# Tuning an antibody Fv against Wolbachia thiamine diphosphokinase

The target, thiamine diphosphokinase from an unclassified Wolbachia (possibly one domain): MPSIVTGITGGAIDHILQNINIFLSTGSIFYTPSPPMVGYTLQKGITHFFSLPKNTKISLLGIPRAQISTKGLKWELHLSNLAFPGKNSCFNRSLGNKVSVEVHSGICLAMIYLETVDDAARHHVRQVKK

The starting antibody Fv: VH: EVQLVESGGGLVQPGGSLRLSCAASGYFSPMAAINWVRQAPGKGLEWVGDIQFYFGVTNYNQNFKDRFTISRDKSKNTAYLQMNSLRAEDTAVYYCARTNNVVVGGELEYYWGQGTLVTVSS VL: DIQMTQSPSSLSASVGDRVTITCRASESIGDSRFSSLNWFQQKPGKAPKLLIYSVKYLQSGVPSRFSGSGSGTDFTLTISSLQPEDFATYYCHQISIDYEAFGQGTKVEIK

Predicted structure:
């Protein structure tokens, strides 16, 4: 799995945006340690499942656009259009069962916040090459 | 790269208990789930339950929820199936399987162990 | 919980035959439950192997003679031209937010 750059030097927002652009174009899983978070590029036509403790923070972004439906979130989406720029579902919360995200069209970035740093994910980032 | 090895199977009497282990090698994404699936001799596959490895969230087939418990030990990269009050009908090969439940690079990864046989008889 | 019923339970076929296996869910998949459906192949003494995920997508390395289709409650696995290595048992597999289930299996045998 490809890695993600986990910070910015000097607050360069254009570098953050370019890193996200590159990551989305590769369709990968990424990890950041600060804050501890894992990100997924969700494929259209597919339902994705995550088993999460209650109140786990999850953000769903359409980049550039996505239409999605969800189950298991405090603020559910049904055939909802997400876009950058536009509306997205930031800092949504899981309800304590599996969370499902169905991507009907476009590209959806899902960001799932972890409780603590995952040292195995950090080491995996430097081991995976493709 | 990813290998799953079940262990702990064997012969046990009705009413007894047994703990199965699923030792994993290689890296799992934080959202990966370990599933327990059983197959009685000559029968089909039956989902027992799963555990999300990072958080420890479990889901169960309701037929087993009062007798079986799934857990994991992150430091040993191992999932467990604790089976209590065993019956003859629990005789099966028990598999563990790992999946990320998301598609990465056009693949939905599904890795299976080789299975461990549990025999429940008097 | 969603129950999955496969049909037929077994079939006999010759190399080159078109084979169709159906899987019926007790409740609609995708619209009301946000479910997914996979197909697995299992040969004797071996663990299952994923063929198709999310109804219709071929797993990497799976031959194009395999295809999946369906929606709602009815799903189909098709093998367009059966090969000697395809004699096996096939299972549909449903994932929803609160449950997973396998069909009972369909054994494909040499005629």
């Amino acid at each position: 799995m490809p890695s993600i750059v986990t910070g910015i030097t000097g607050g360069a927002i254009d570098h953050i945006l370019q890193n996200i652009n590159i990551f989305l174009s590769t369709g990968s899983i990424f990890y950041t340690p600060s804050p501890p978070m894992v990100g997924y590029t969700l494929q259209k036509g597919i339902t994705h499942f995550f088993s999460l403790p209650k109140n786990t923070k999850i953000s769903l972004l359409g980049i550039p656009r996505a239409q999605i439906s969800t189950k298991g979130l405090k603020w559910e989406l049904h055939l909802s259009n997400l876009a950058f720029p536009g509306k997205n579902s930031c800092f949504n919360r899981s309800l304590g069962n599996k969370v499902s995200v169905e991507v009907h069209s476009g590209i959806c970035l899902a960001m799932i916040y972890l409780e603590t740093v995952d040292d195995a994910a950090r080491h995996h980032v430097r081991q995976v090459k493709k | 790269e990813v290998q799953l090895v079940e262990s702990g199977g064997g012969l046990v009497q009705p009413g007894g208990s047994l703990r199965l282990s699923c030792a994993a090698s290689g890296y799992f994404s934080p959202m990966a789930a370990i599933n327990w699936v059983r197959q009685a001799p000559g029968k089909g596959l039956e989902w027992v339950g799963d555990i999300q490895f990072y958080f420890g969230v479990t889901n169960y087939n309701q037929n087993f929820k009062d007798r079986f418990t799934i857990s994991r030990d992150k430091s040993k990269n191992t999932a467990y199936l604790q089976m209590n009050s065993l019956r003859a009908e629990d005789t099966a090969v028990y598999y563990c399987a790992r999946t990320n439940n998301v598609v990465v690079g056009g693949e939905l990864e599904y890795y299976w162990g080789q299975g461990t046989l549990v025999t429940v008889s008097s | 919980d969603i129950q999955m019923t496969q049909s037929p339970s077994s079939l006999s076929a010759s190399v080159g035959d078109r084979v169709t296996i159906t899987c019926r869910a007790s409740e609609s998949i995708g619209d009301s439950r946000f479910s997914s459906l996979n197909w697995f192949q299992q040969k004797p003494g071996k663990a299952p192997k994923l063929l198709i995920y999310s109804v219709k997508y071929l797993q990497s390395g799976v031959p194009s003679r395999f295809s999946g289709s369906g929606s709602g409650t009815d799903f189909t696995l098709t093998i367009s031209s059966l090969q000697p290595e395809d004699f096996a048992t096939y299972y549909c597999h449903q994932i929803s937010i609160d449950y997973e289930a396998f069909g009972q299996g369909t054994k494909v045998e040499i005629k």

The site spans strands bearing Y40, I46, F49, F50 and K98, plus loop residues such as P53 and L114. Target residues have no prefix, while H: and L: mark the antibody's heavy and light chains, each numbered sequentially.

All structures and binding changes come from a model's assessment of each variant's interface, not from measurement. The parent is always the best design so far.

## H:F55N

Problem: What happens when this CDR-H2 phenylalanine becomes asparagine?

Solution: The mutation is predicted to weaken binding greatly, leaving no reliable pose. H:F55 rests against L52, P53, L114 and E115, a largely nonpolar patch that a small amide probably cannot cover.

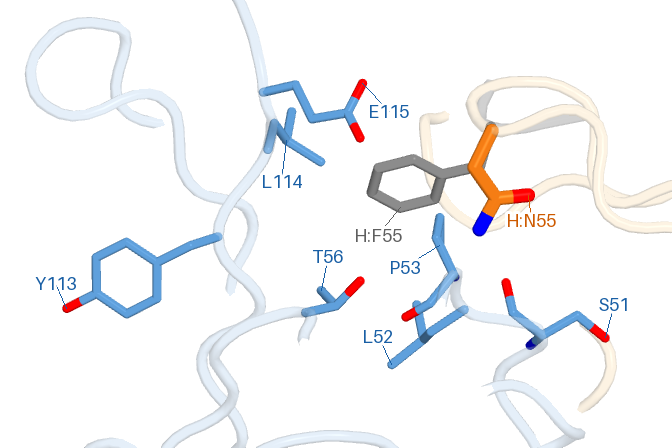
H:F55N overlaid on the parent's pose near L52, P53 and L114, with the old side chain gray, the new orange and target residues blue. Dashes in these pictures mark polar contacts in a single prediction; the text counts only contacts that most of the models share.

## H:S29G, H:V102I, L:S35E, L:S96N

Problem: How does this combination fare?

Solution: Predicted binding weakens sharply, and the model cannot settle on a complex. In the parent, H:S29 hydrogen-bonds to Y40 and H:V102 lies against it, while both light-chain serines only graze the target. Disturbing the Y40 contacts is one possible cause.

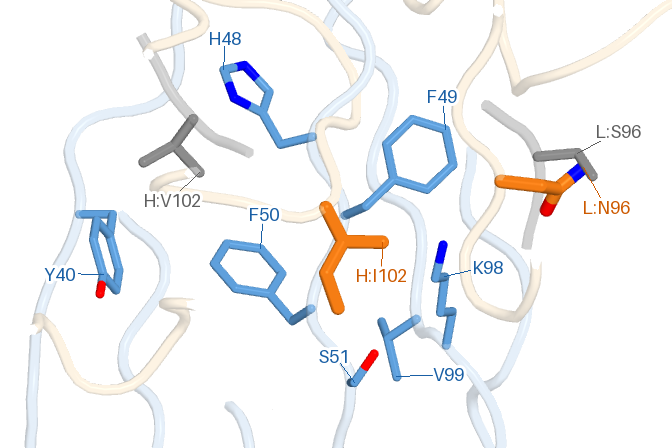
H:V102I and L:S96N on the parent's pose, near Y40, F49 and K98.

## H:Y27Q, H:V57Y, L:Y57I

Problem: What follows from removing two tyrosines and adding another?

Solution: The variant is predicted to weaken binding severely and has no dependable pose. The original tyrosines touch M1, A121 and H124 (H:Y27) and I46 (L:Y57). H:V57 sits against S51, L52 and P53, where a ring may be too bulky.

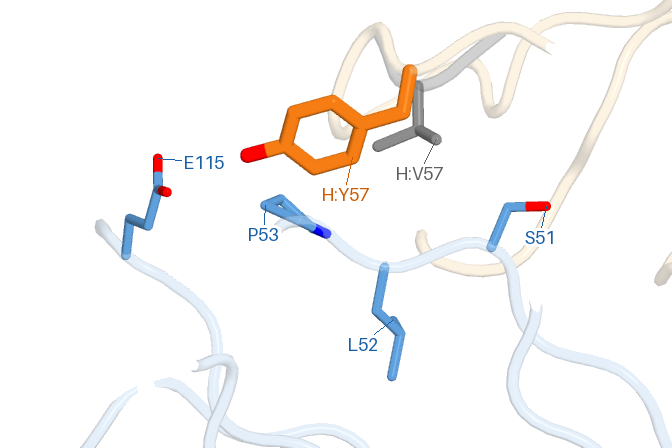
H:V57Y on the parent's pose, beside S51, L52 and P53.

## L:I29S

Problem: Does serine at this CDR-L1 position matter?

Solution: It is predicted to strengthen binding, and this variant becomes the parent. Neither residue steadily touches the target, so the effect is presumably indirect. L:I97 gains contact with V99, while the H:D50–K98 salt bridge and an H:Y54–T116 hydrogen bond disappear.

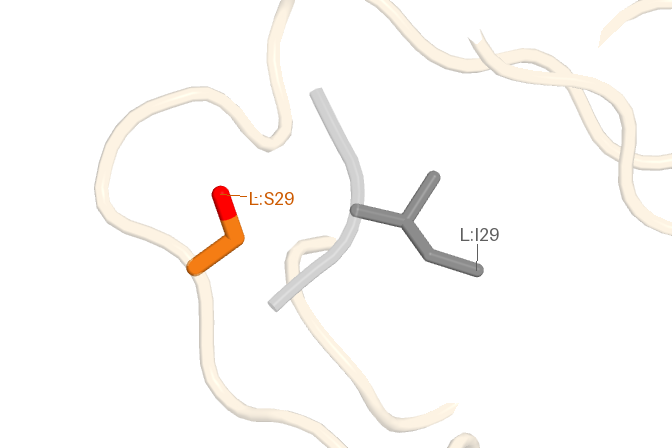
L:I29S, with the old binder overlaid on the new pose and no target residue close enough to draw.

## H:P30I, L:S36M, L:I97W

Problem: What do three larger side chains do?

Solution: They are predicted to weaken binding. H:I30 trades V38 for L114, A120, H123 and H124, and L:M36 only brushes F49. L:W97 keeps K71 but exchanges K98, V99 and S100 for G72 and N97, suggesting that tryptophan fits poorly along that strand.

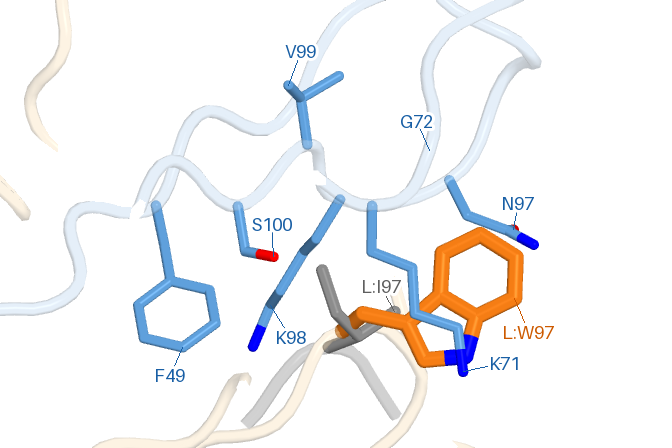
L:I97W among K71, G72 and N97 through S100.

## H:Q52L, H:F55S, L:F34Y, L:I97L

Problem: What is the effect of these mutations across both chains?

Solution: Modelled binding is much weaker, with no trustworthy pose. The original residues contact S51 (H:Q52), the L52 patch (H:F55), S69 through K71 (L:F34) and the K98 strand (L:I97). Another small polar residue at H:55 is a likely contributor, given H:F55N.

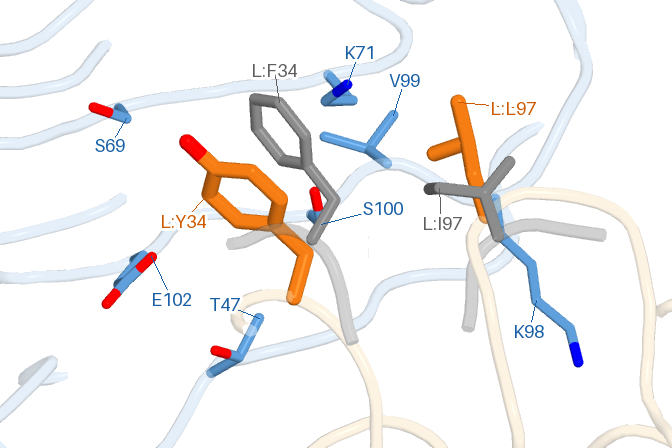
L:F34Y and L:I97L near S69, K71, K98 and S100.

## H:N101L, L:S32Y, L:S35E, L:D98Y

Problem: How does the interface respond to this set?

Solution: The set is predicted to strengthen binding and carries forward whole. In CDR-H3, H:L101 turns a glancing contact into packing and a backbone hydrogen bond with F49; leucine plausibly suits that aromatic neighbor. L:Y32 newly reaches T47, F49, K71, S100 and E102, hydrogen-bonding to S100. L:E35 and L:Y98 make no steady contact. Elsewhere, H:V103 bonds to H48 through its backbone and the H:D50 salt bridge returns. No single mutation can be credited.

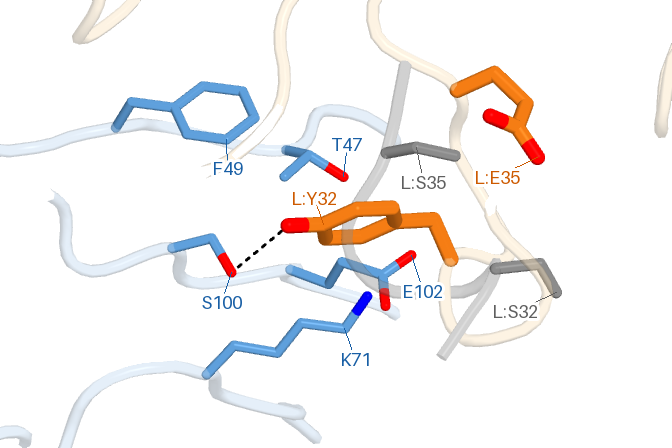
L:S32Y and L:S35E near T47, F49, S100 and E102.

## H:N100H, L:F34L, L:S36A

Problem: What comes of one new histidine and two smaller side chains?

Solution: Predicted binding strengthens, making this the new parent. H:H100 packs against and hydrogen-bonds to Y40, which asparagine hardly reaches; its polar ring may suit tyrosine on both counts. L:L34 keeps G45, I46 and the backbone bonds to T47 and E102, swapping H104 for V103. L:A36 still meets F49.

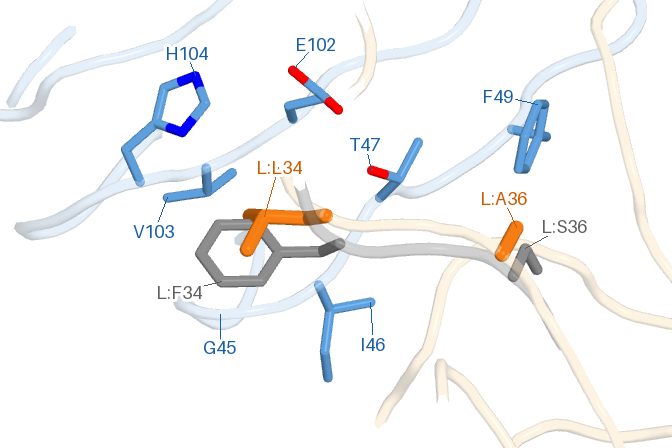
L:F34L and L:S36A near I46, T47, F49 and E102.

## H:Y27S, H:D50Q, H:L101Y, L:D31Y

Problem: How does this group compare with the parent?

Solution: It is predicted to weaken binding substantially, and the pose shifts. H:S27 newly touches H124, L:Y31 reaches H78 and E102, and H:Y101 retains the F49 contacts. However, neutral H:Q50 replaces the K98 salt bridge with hydrogen bonds to S51 and K98, and H:V103 loses its H48 bond. These losses may outweigh the additions.

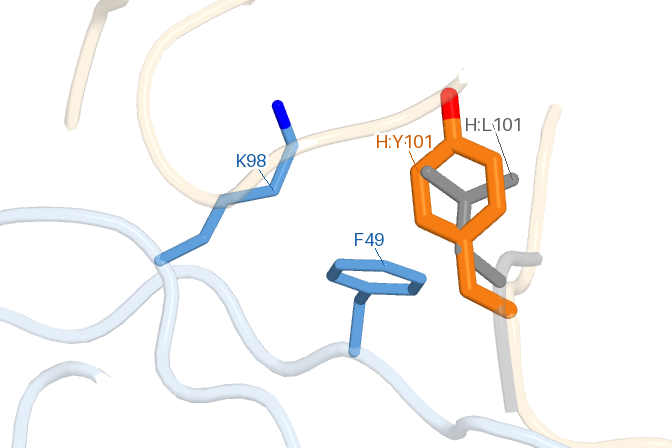
H:L101Y near F49 and K98.

## H:H100S, H:V104I, L:S29N, L:Y98D

Problem: What happens when CDR-H3 and the light chain change together?

Solution: Binding is predicted to weaken. H:S100 loses Y40, and H:I104 leaves P2 and Y40 for I29, so reduced cover of Y40 is a plausible cause. L:D98 gives up the parent's N97 contact, and L:29 stays clear of the target. Backbone bonds to H48 and K98 also vanish.

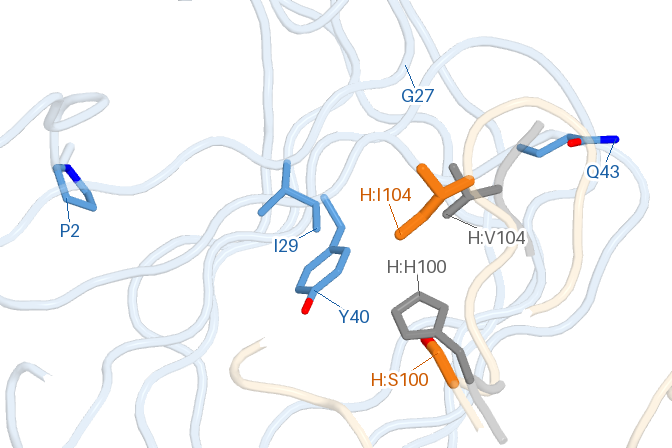
H:V104I and H:H100S near P2, I29 and Y40.

## L:Y57V

Problem: What does valine do at this CDR-L2 position?

Solution: Predicted binding is essentially unchanged, so the parent stays. The tyrosine's contact with I46 disappears and appears dispensable, perhaps because H:V103 and L:L34 also cover I46.

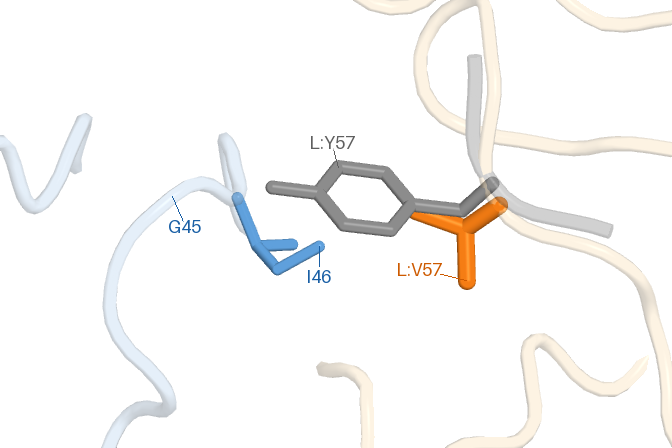
L:Y57V near G45 and I46.

## H:L101N, H:V104I, L:Y32R, L:S96T

Problem: Where do two reversals of polarity or charge and two conservative swaps lead?

Solution: Together they are predicted to weaken binding markedly. H:N101 still touches F49 but loses the backbone bond, H:I104 again leaves Y40, and L:R32 loses E102 despite their opposite charges. L:T96, like serine, only skims F49 and K98. A loosened CDR-H3 may explain the drop.

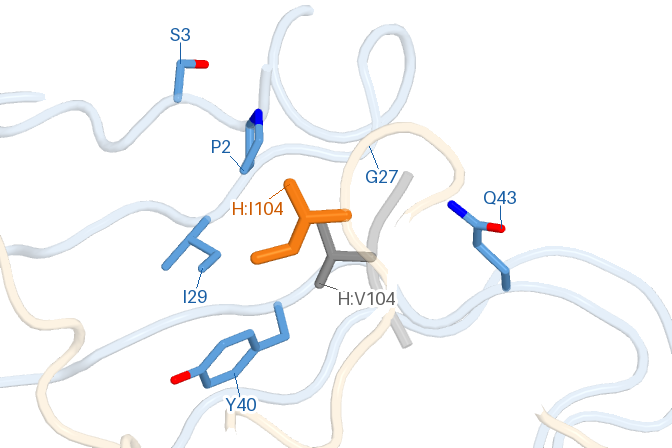
H:V104I near P2, I29 and Y40.

## L:Y32Q

Problem: How does glutamine compare with tyrosine here?

Solution: Predicted binding holds about level, and the parent is kept. Both residues lie against E102, the tyrosine's only remaining partner, so the ring seems unnecessary in this parent.

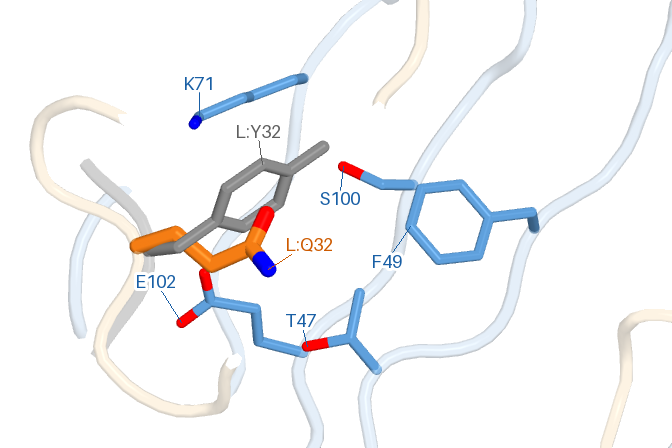
L:Y32Q near S100 and E102.

## H:Y54F, H:N59Y, L:A36I

Problem: What results from these more hydrophobic side chains?

Solution: The model predicts far weaker binding. H:F54 loses L114 and V117, while H:Y59 turns faint contacts into packing on N97 and K98 and hydrogen bonds to the G96 and K98 backbone. L:I36 keeps F49, but L:L34 loses G45. The contacts do not clearly explain so large a drop.

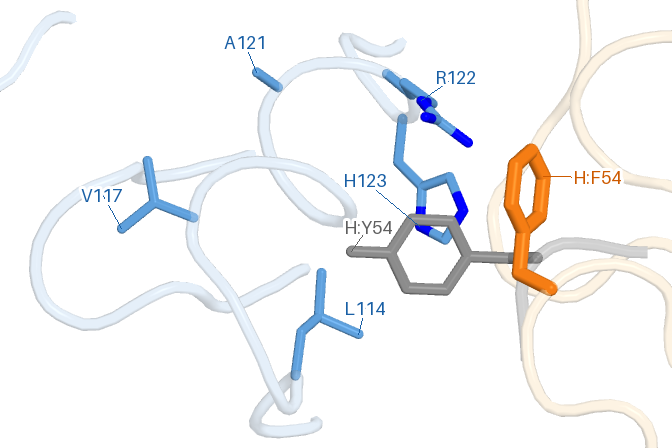
H:Y54F near L114 and V117.

## What this target wants

The best design carries H:N100H, H:N101L, L:I29S, L:S32Y, L:F34L, L:S35E, L:S36A and L:D98Y. It has a confident modelled interface and is predicted to bind far more strongly than the start.

Its sequence: VH: EVQLVESGGGLVQPGGSLRLSCAASGYFSPMAAINWVRQAPGKGLEWVGDIQFYFGVTNYNQNFKDRFTISRDKSKNTAYLQMNSLRAEDTAVYYCARTHLVVVGGELEYYWGQGTLVTVSS VL: DIQMTQSPSSLSASVGDRVTITCRASESSGDYRLEALNWFQQKPGKAPKLLIYSVKYLQSGVPSRFSGSGSGTDFTLTISSLQPEDFATYYCHQISIYYEAFGQGTKVEIK

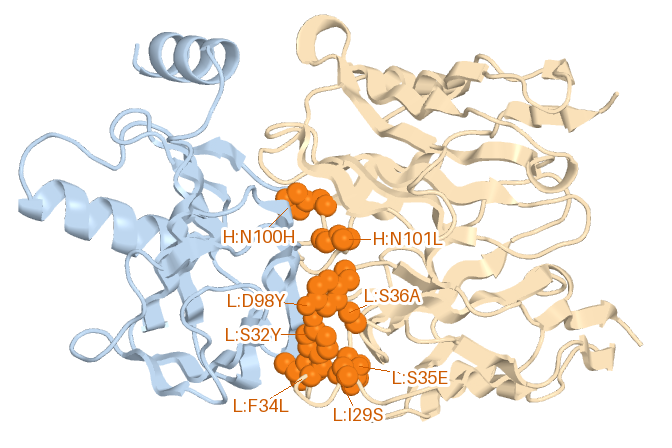
The final complex, with the target pale blue, the binder pale orange and mutated side chains as orange spheres.

The predictions favor nonpolar cover of F49 by H:L101, L:A36, L:I95 and L:I97, and of the L52, P53 and L114 patch by aromatic H:F55, flanked by H:Y54 and H:V57. Around Y40 they favor a hydrogen-bonding ring at H:100, supported by H:M31 and valines at H:102 and H:104. Backbone bonds from H:L101, H:V103, L:L34 and L:I97 secure the strands, and acidic H:D50 pairs with K98. L:32 tolerates glutamine and L:57 valine.

The predictions disfavor small polar residues at H:55. Less certainly, since these mutations occur only in combinations, they disfavor extra bulk at L:36, L:97 and H:104, and changes that pull CDR-H3 away from Y40, H48 or F49.